# Stepwise substitutions in a nanobody against a DUF2513 protein

The target was a DUF2513 domain-containing protein from Negativicutes: MKRNLDLIRNMLLLIEANDKPSGMDSSAFTGLNPDSDIIDYHLYLLADSGYIDYLEVNTIGHFYPQIIVNWMTNAGCDYLDAVRSASIWETTKDKLSAVGGQASLDIVKAVAEHLALSVLGI

The starting nanobody, numbered sequentially along its chain, was: QVQLQESGGGLVQAGGSLRLSCAASGSISDSFFTGWYRQAPGKQRELVAAIIVGDYIYYANSVKGRFTISRDNAANTVYLQMNSLKPEDTAVYYCNVETVLRGLDFADYWGQGTQVTVSS

Folding the sequences together gives this model.
Amino acid sequence: MKRNLDLIRNMLLLIEANDKPSGMDSSAFTGLNPDSDIIDYHLYLLADSGYIDYLEVNTIGHFYPQIIVNWMTNAGCDYLDAVRSASIWETTKDKLSAVGGQASLDIVKAVAEHLALSVLGI
Amino acid sequence: QVQLQESGGGLVQAGGSLRLSCAASGSISDSFFTGWYRQAPGKQRELVAAIIVGDYIYYANSVKGRFTISRDNAANTVYLQMNSLKPEDTAVYYCNVETVLRGLDFADYWGQGTQVTVSS
Repeated sequence: MKRNLDLIRNMLLLIEANDKPSGMDSSAFTGLNPDSDIIDYHLYLLADSGYIDYLEVNTIGHFYPQIIVNWMTNAGCDYLDAVRSASIWETTKDKLSAVGGQASLDIVKAVAEHLALSVLGI
Repeated sequence: QVQLQESGGGLVQAGGSLRLSCAASGSISDSFFTGWYRQAPGKQRELVAAIIVGDYIYYANSVKGRFTISRDNAANTVYLQMNSLKPEDTAVYYCNVETVLRGLDFADYWGQGTQVTVSS
């Protein structure tokens, strides 16, 4: 399963919008994608990247571990801040399209931050 | 305005090596994108290798393990080391530098190209 960069960004936005994010599981994200395996995989990616603090539940019969969100970490906040602007986000995706969309989240963040600095004139 | 000048192209036998250089008239250390494209006759221009902001390096699948891109910021020069050359690598190679300006405006600079010909 490939990383969906739009889904990662939208999941972080949804977590941020929740005043009490503790307890969010795959069901909280069905509006973004109805396939729970896709959501569970991306929750795992957020956890593995250190973008969320979480509880992992050992779940028999699931393809991916069940991740329950506690809160977004500082690293998650920094990533989301870098990719928040729609214009920066669309430009970031456009400029990375030539590299096949397999750029690591660190590269996505670095590109978005560089573009954000250009908007500020720094 | 940044001006780019490629050099190092030529005729080489299959299995041989060439090193392309791209000298820039100004600093390229803060470039958003620095890369090499190639265009064979009758084909579309394709990205071969690039250095992206944050020092991320890209290679096209057709050249991975054979080509190496590097940059010397003090010399304002980008290199493409091409090893194990194949007749399919025959093309005009172009240096490209892209910088981001204020407000997400981009400046896009190209060299004139250097011919690489690989004989069997």

All structures and binding effects described here were computed, not measured.

## Step 1: Y56S

With Y56S in CDR2, the nanobody was predicted to bind worse. Tyr56 had rested against the target's Val99 and Ile107, whereas the serine variant could not be placed reliably. Serine was probably too small to cover this nonpolar patch, and the starting design remained the baseline.

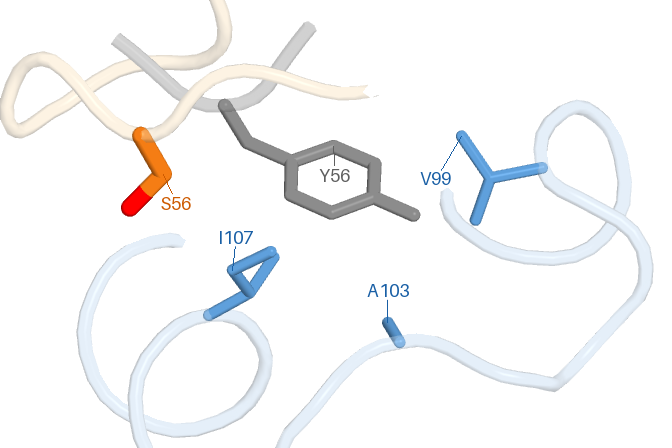
Y56S is shown near target Val99 and Ile107, with the old side chain gray, the new one orange and target residues blue. These views use one predicted model apiece and draw its polar contacts as dashes; the text counts only contacts that most of the models share.

## Step 2: F32R + L104D + F106L

The combination F32R + L104D + F106L ranked far worse and was dropped. Phe32 in CDR1 and Leu104 and Phe106 in CDR3 had all touched the target's Leu115, along with other helical residues. The variant had no dependable binding mode. Placing two charges in largely hydrophobic contacts was a plausible cause, although no single substitution could be blamed.

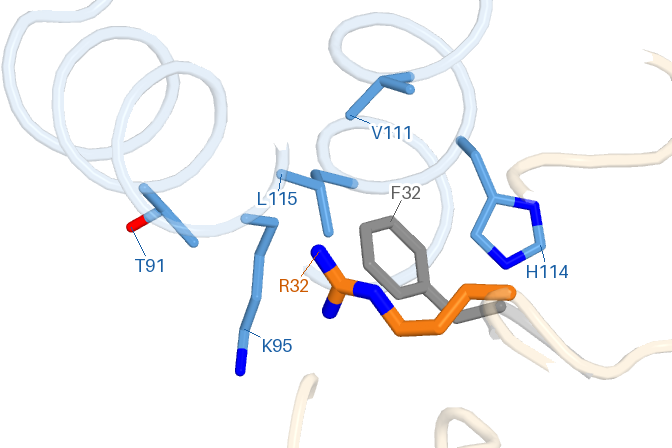
F32R is overlaid on the earlier pose, near target Lys95, Val111, His114 and Leu115.

## Step 3: F32L

F32L alone brought a large predicted gain and became the baseline. Leu32 kept the contacts with target Lys95, Val111 and His114 but gave up Leu115. Meanwhile, the nanobody's Phe33, Ile52 and Val53 gained contacts with target Lys95, Ile107 and Ala110, respectively. A smaller side chain that was still hydrophobic may have let its neighbours settle closer.

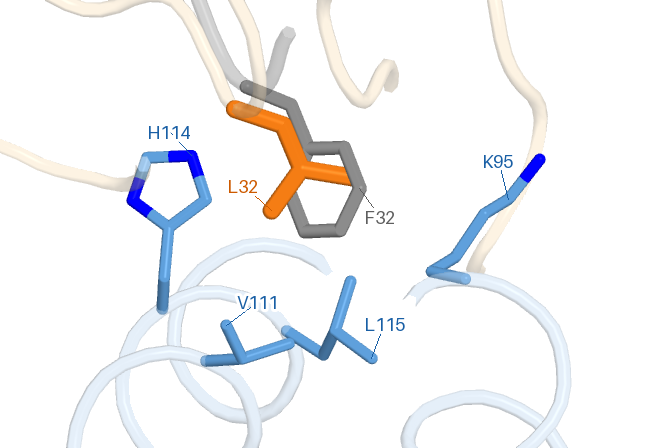
F32L is shown with target Lys95, Val111, His114 and Leu115.

## Step 4: I52Y + E98D

The modelled interaction got stronger with I52Y + E98D, and both were carried forward. In CDR2, Tyr52 retained isoleucine's contact with target Ile107 and also reached Leu96. In CDR3, the shorter Asp98 preserved the salt bridge to target Lys95 without glutamate's packing against it.

Elsewhere, Tyr58 gained a hydrogen bond to target Gln102 and the Gly103 backbone added one to target Ser118, while Phe33 and Val100 lost contact with target Lys95 and Leu115, respectively. Tyrosine's longer reach may have helped, but neither substitution was tested alone.

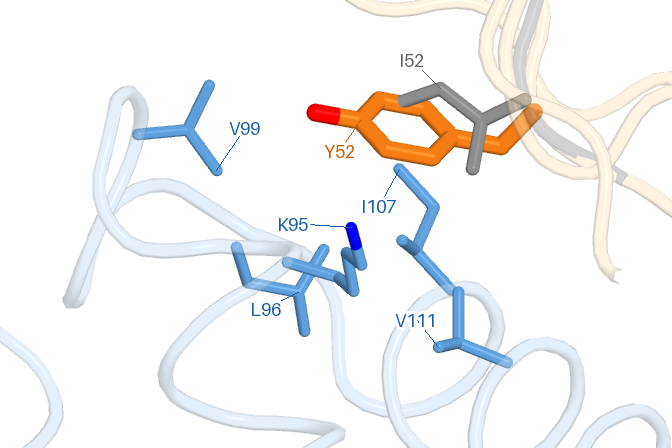
I52Y is shown among target residues including Leu96 and Ile107.

## Step 5: D30L + Y52V + V53D

D30L + Y52V + V53D produced a large predicted loss and was discarded. Asp30 in CDR1 had only grazed target His114, but Tyr52 had covered target Leu96 and Ile107, and Val53 had sat against target Ala110, Val111 and His114. No reliable pose emerged. Shrinking one hydrophobic contact and charging another could both have contributed.

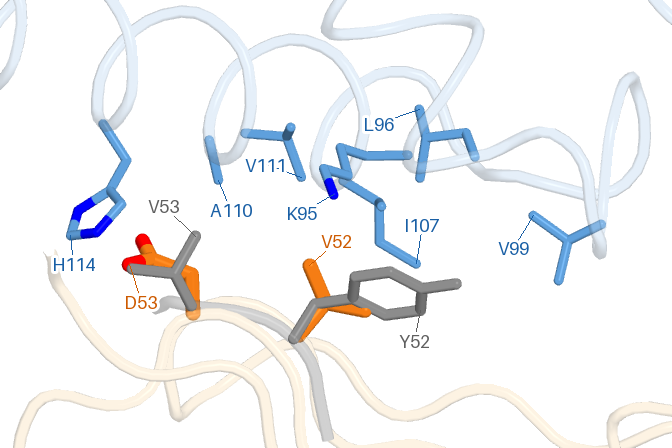
Y52V and V53D are overlaid on the earlier pose, near target Leu96, Ile107, Ala110, Val111 and His114.

## Step 6: R102S

R102S in CDR3 ranked about the same, so the baseline stood. Both arginine and serine only brushed target Ser118, which suggested that this side chain contributed little. The nanobody's Val100 lost its contact with target His114 at no evident cost.

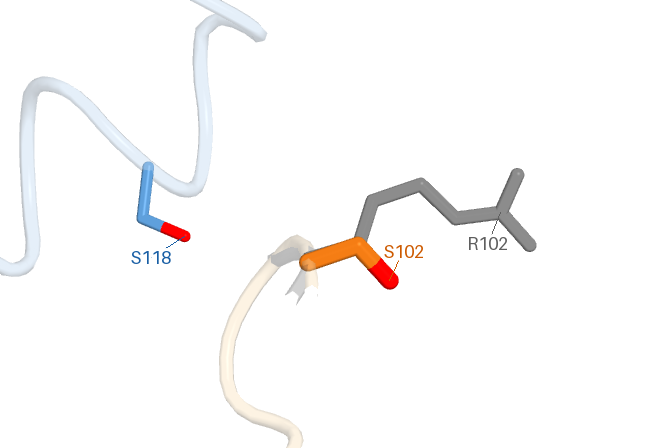
R102S is shown beside target Ser118.

## Step 7: Y52I + Y56L + L104W

With Y52I + Y56L + L104W, the nanobody was predicted to bind far more weakly, and the baseline was kept. Both new CDR2 residues touched target Ile107, but position 52 lost target Leu96, and position 56 lost target Asp106 and Ala110.

Trp104 gained target Ile88 and Thr91 while losing Leu115, and neighbouring Gly103 lost both hydrogen bonds to target Ser118, perhaps because the bulky ring displaced the loop. New packing by the nanobody's Phe33 and Asp98 did not compensate.

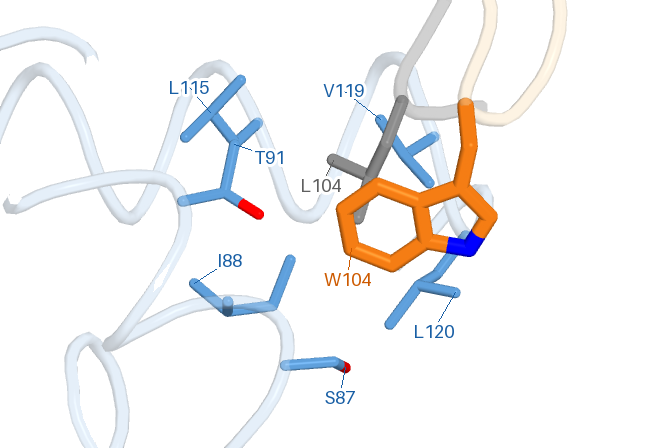
L104W is shown with target Ser87, Ile88, Thr91, Leu115 and Val119.

## Step 8: V53A

The single substitution V53A ranked far worse and was not adopted. Val53 had fitted against Ala110, Val111 and His114 on a target helix, and with alanine the complex had no trustworthy arrangement. Only two methyl groups were removed, so filling this space appeared to matter, beyond simply being nonpolar.

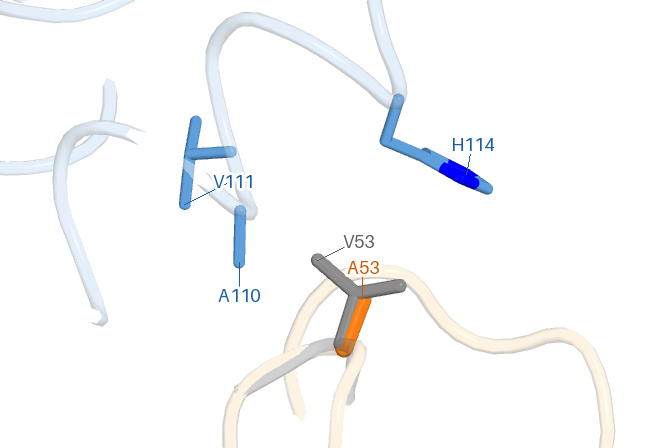
V53A is overlaid on the earlier pose, beside target Ala110, Val111 and His114.

## Step 9: F33M + Y58W + R102S

F33M + Y58W + R102S was predicted to bind more tightly, and all three entered the baseline. In CDR2, Tyr58 had touched Val99 and hydrogen-bonded to Gln102 in a target loop. Trp58 lay against both and bonded to the Gln102 backbone. Asp98 regained packing against target Lys95, while Val100 lost target His114 and Ser118.

Neither residue at position 33 made a lasting target contact, and R102S alone had been neutral. The broader tryptophan ring was therefore the likeliest contributor, though an indirect effect of Met33 remained possible.

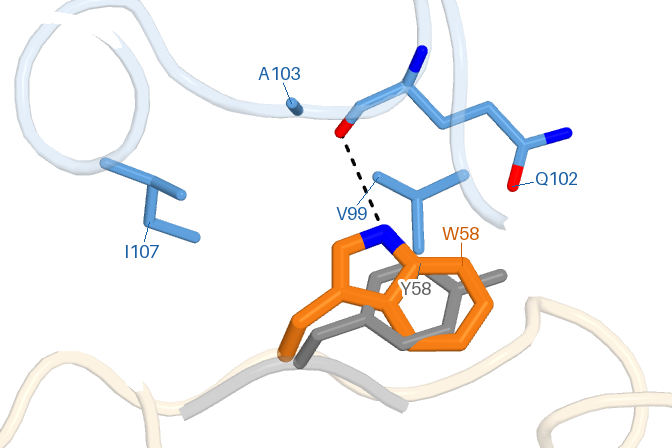
Y58W is shown with target Val99, Gln102, Ala103 and Ile107.

## Step 10: Y56R

Y56R made the modelled interaction much weaker, so tyrosine stayed. Tyr56 had lain across target Asp106, Ile107 and Ala110. Arginine formed no persistent contact, even with the acidic Asp106, and Trp58 lost its hydrogen bond to target Gln102. The site seemed to suit a flat ring better than a flexible, charged chain.

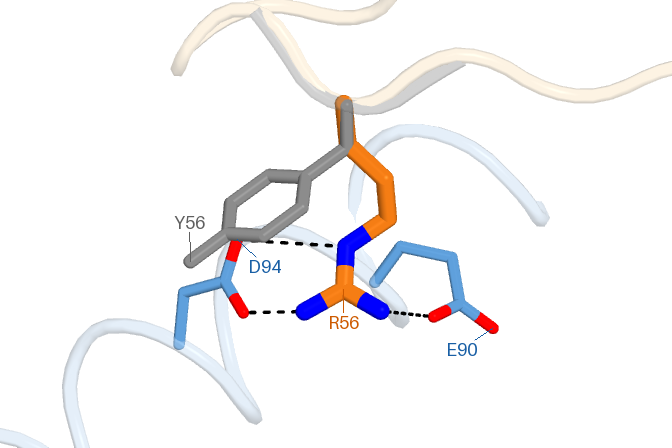
Y56R is shown with target Glu90 and Asp94, with the old binder overlaid on the new pose.

## Step 11: D98V

A large predicted loss followed D98V, which was rejected. Valine still touched target Lys95 but could not form aspartate's salt bridge. Tyr52 traded target Leu96 for Val99, while Trp58 and framework residue Leu47 lost target Val99 and Ala98, respectively. The charge pair probably helped hold the surrounding interface in position.

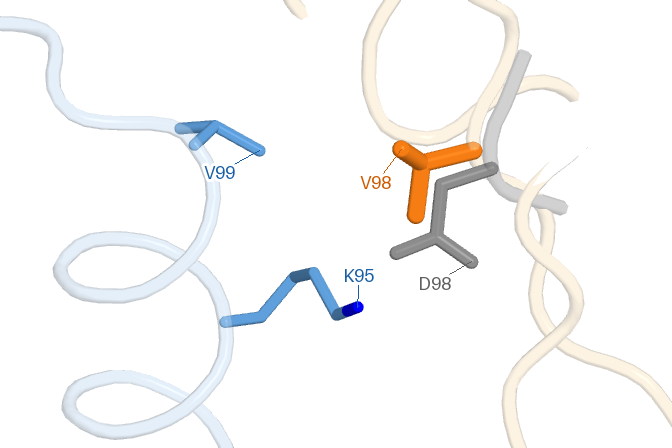
D98V is shown with target Lys95 and Val99.

## Step 12: S102D

S102D left predicted binding essentially unchanged, and the baseline kept serine. Aspartate likewise only skimmed target Ser118, and Val100 regained target His114 without apparent benefit. Positive, neutral and negative residues had now fared alike at position 102, as expected at the edge of an interface.

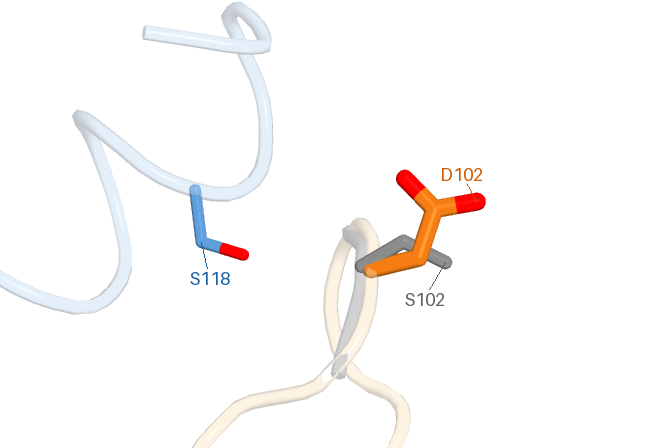
S102D is shown beside target Ser118.

## Step 13: L104T + F106M

The pair L104T + F106M ranked worse and was set aside. Leu104 had contacted target Leu115 and Val119, but threonine scarcely reached Val119. Phe106 had spanned target Thr91, Lys95 and Leu115, but methionine kept only Lys95. Although Val100 picked up target Ser118, reduced hydrophobic coverage around Leu115 was a likely explanation.

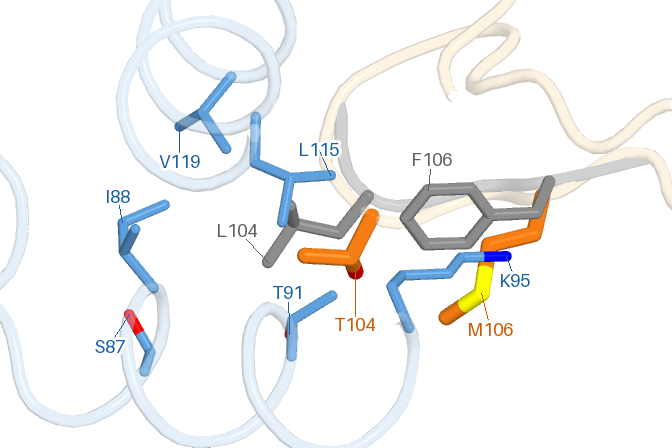
L104T and F106M are shown with target Thr91, Lys95, Leu115 and Val119.

## Step 14: Y52E + Y56M + L104G

Y52E + Y56M + L104G was predicted to bind far worse, leaving the baseline intact. The two tyrosines had shared target Ile107, and Leu104 had covered target Leu115 and Val119. The variant's placement was uncertain, plausibly because CDR2 and CDR3 lost nonpolar bulk at once.

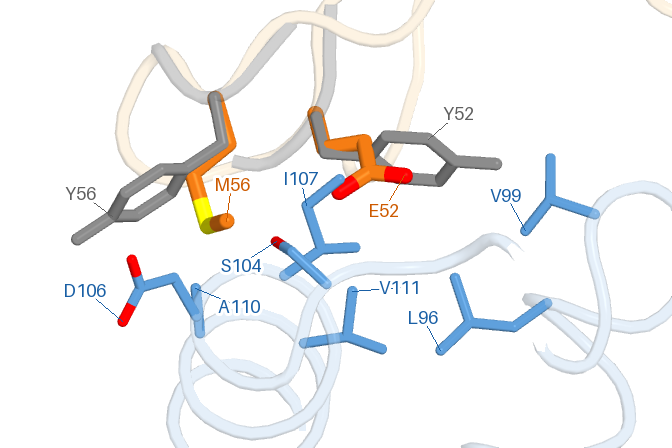
Y52E and Y56M are overlaid on the earlier pose, near target Leu96, Asp106, Ile107 and Ala110.

## Step 15: Y56F + S102A

The modelled interaction got weaker with Y56F + S102A, and neither was kept. Phe56 preserved the contacts with target Asp106, Ile107 and Ala110, and Ala102 still only grazed target Ser118. Val100 gained target His114, Leu115 and Ser118, but Gly103 lost one hydrogen bond to that serine. The lost bond or the missing tyrosine hydroxyl may have mattered, though the contacts did not settle the cause.

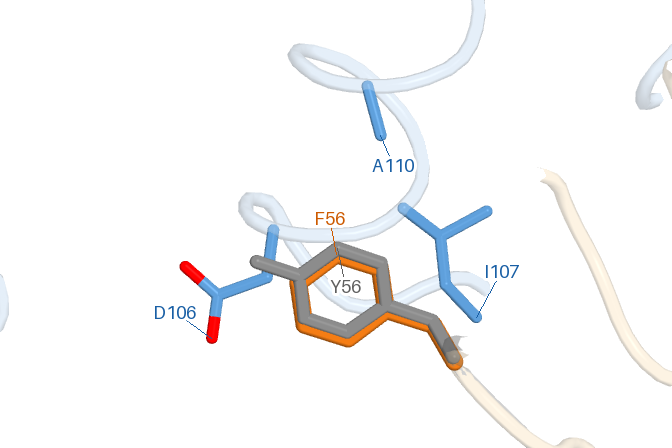
Y56F is shown with target Asp106, Ile107 and Ala110.

## The final design and what the predictions favored

The best design came from step 9 and carried F32L + F33M + I52Y + Y58W + E98D + R102S. It ranked far better than the start and had a confidently predicted interface.

Its sequence was: QVQLQESGGGLVQAGGSLRLSCAASGSISDSLMTGWYRQAPGKQRELVAAIYVGDYIWYANSVKGRFTISRDNAANTVYLQMNSLKPEDTAVYYCNVDTVLSGLDFADYWGQGTQVTVSS

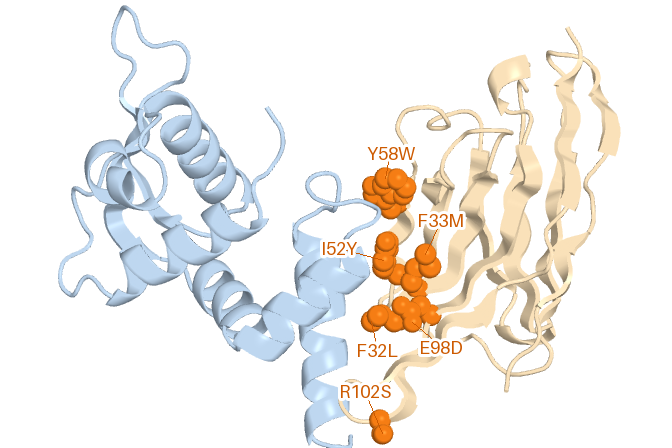
The final complex is shown with the target pale blue, the nanobody pale orange and the substituted side chains as orange spheres.

The predictions favored well-fitted hydrophobic side chains against the target's helices: leucine at nanobody position 32 and valine at 53 against target Val111 and His114, with Leu104 and Phe106 around target Leu115. In CDR2 they favored aromatic rings, with Tyr52 and Tyr56 on target Ile107 and Trp58 on the loop bearing Val99 and Gln102, although Tyr52 and Trp58 arrived only alongside other substitutions.

The preferred polar contacts were a salt bridge from an acidic residue at 98 to target Lys95 and hydrogen bonds from the Gly103 backbone to target Ser118. Position 102 tolerated varied charges. The predictions argued against shrinking Val53, replacing Tyr56 or removing the charge at 98, and against combinations that put charged residues into the hydrophobic contacts or replaced Leu104.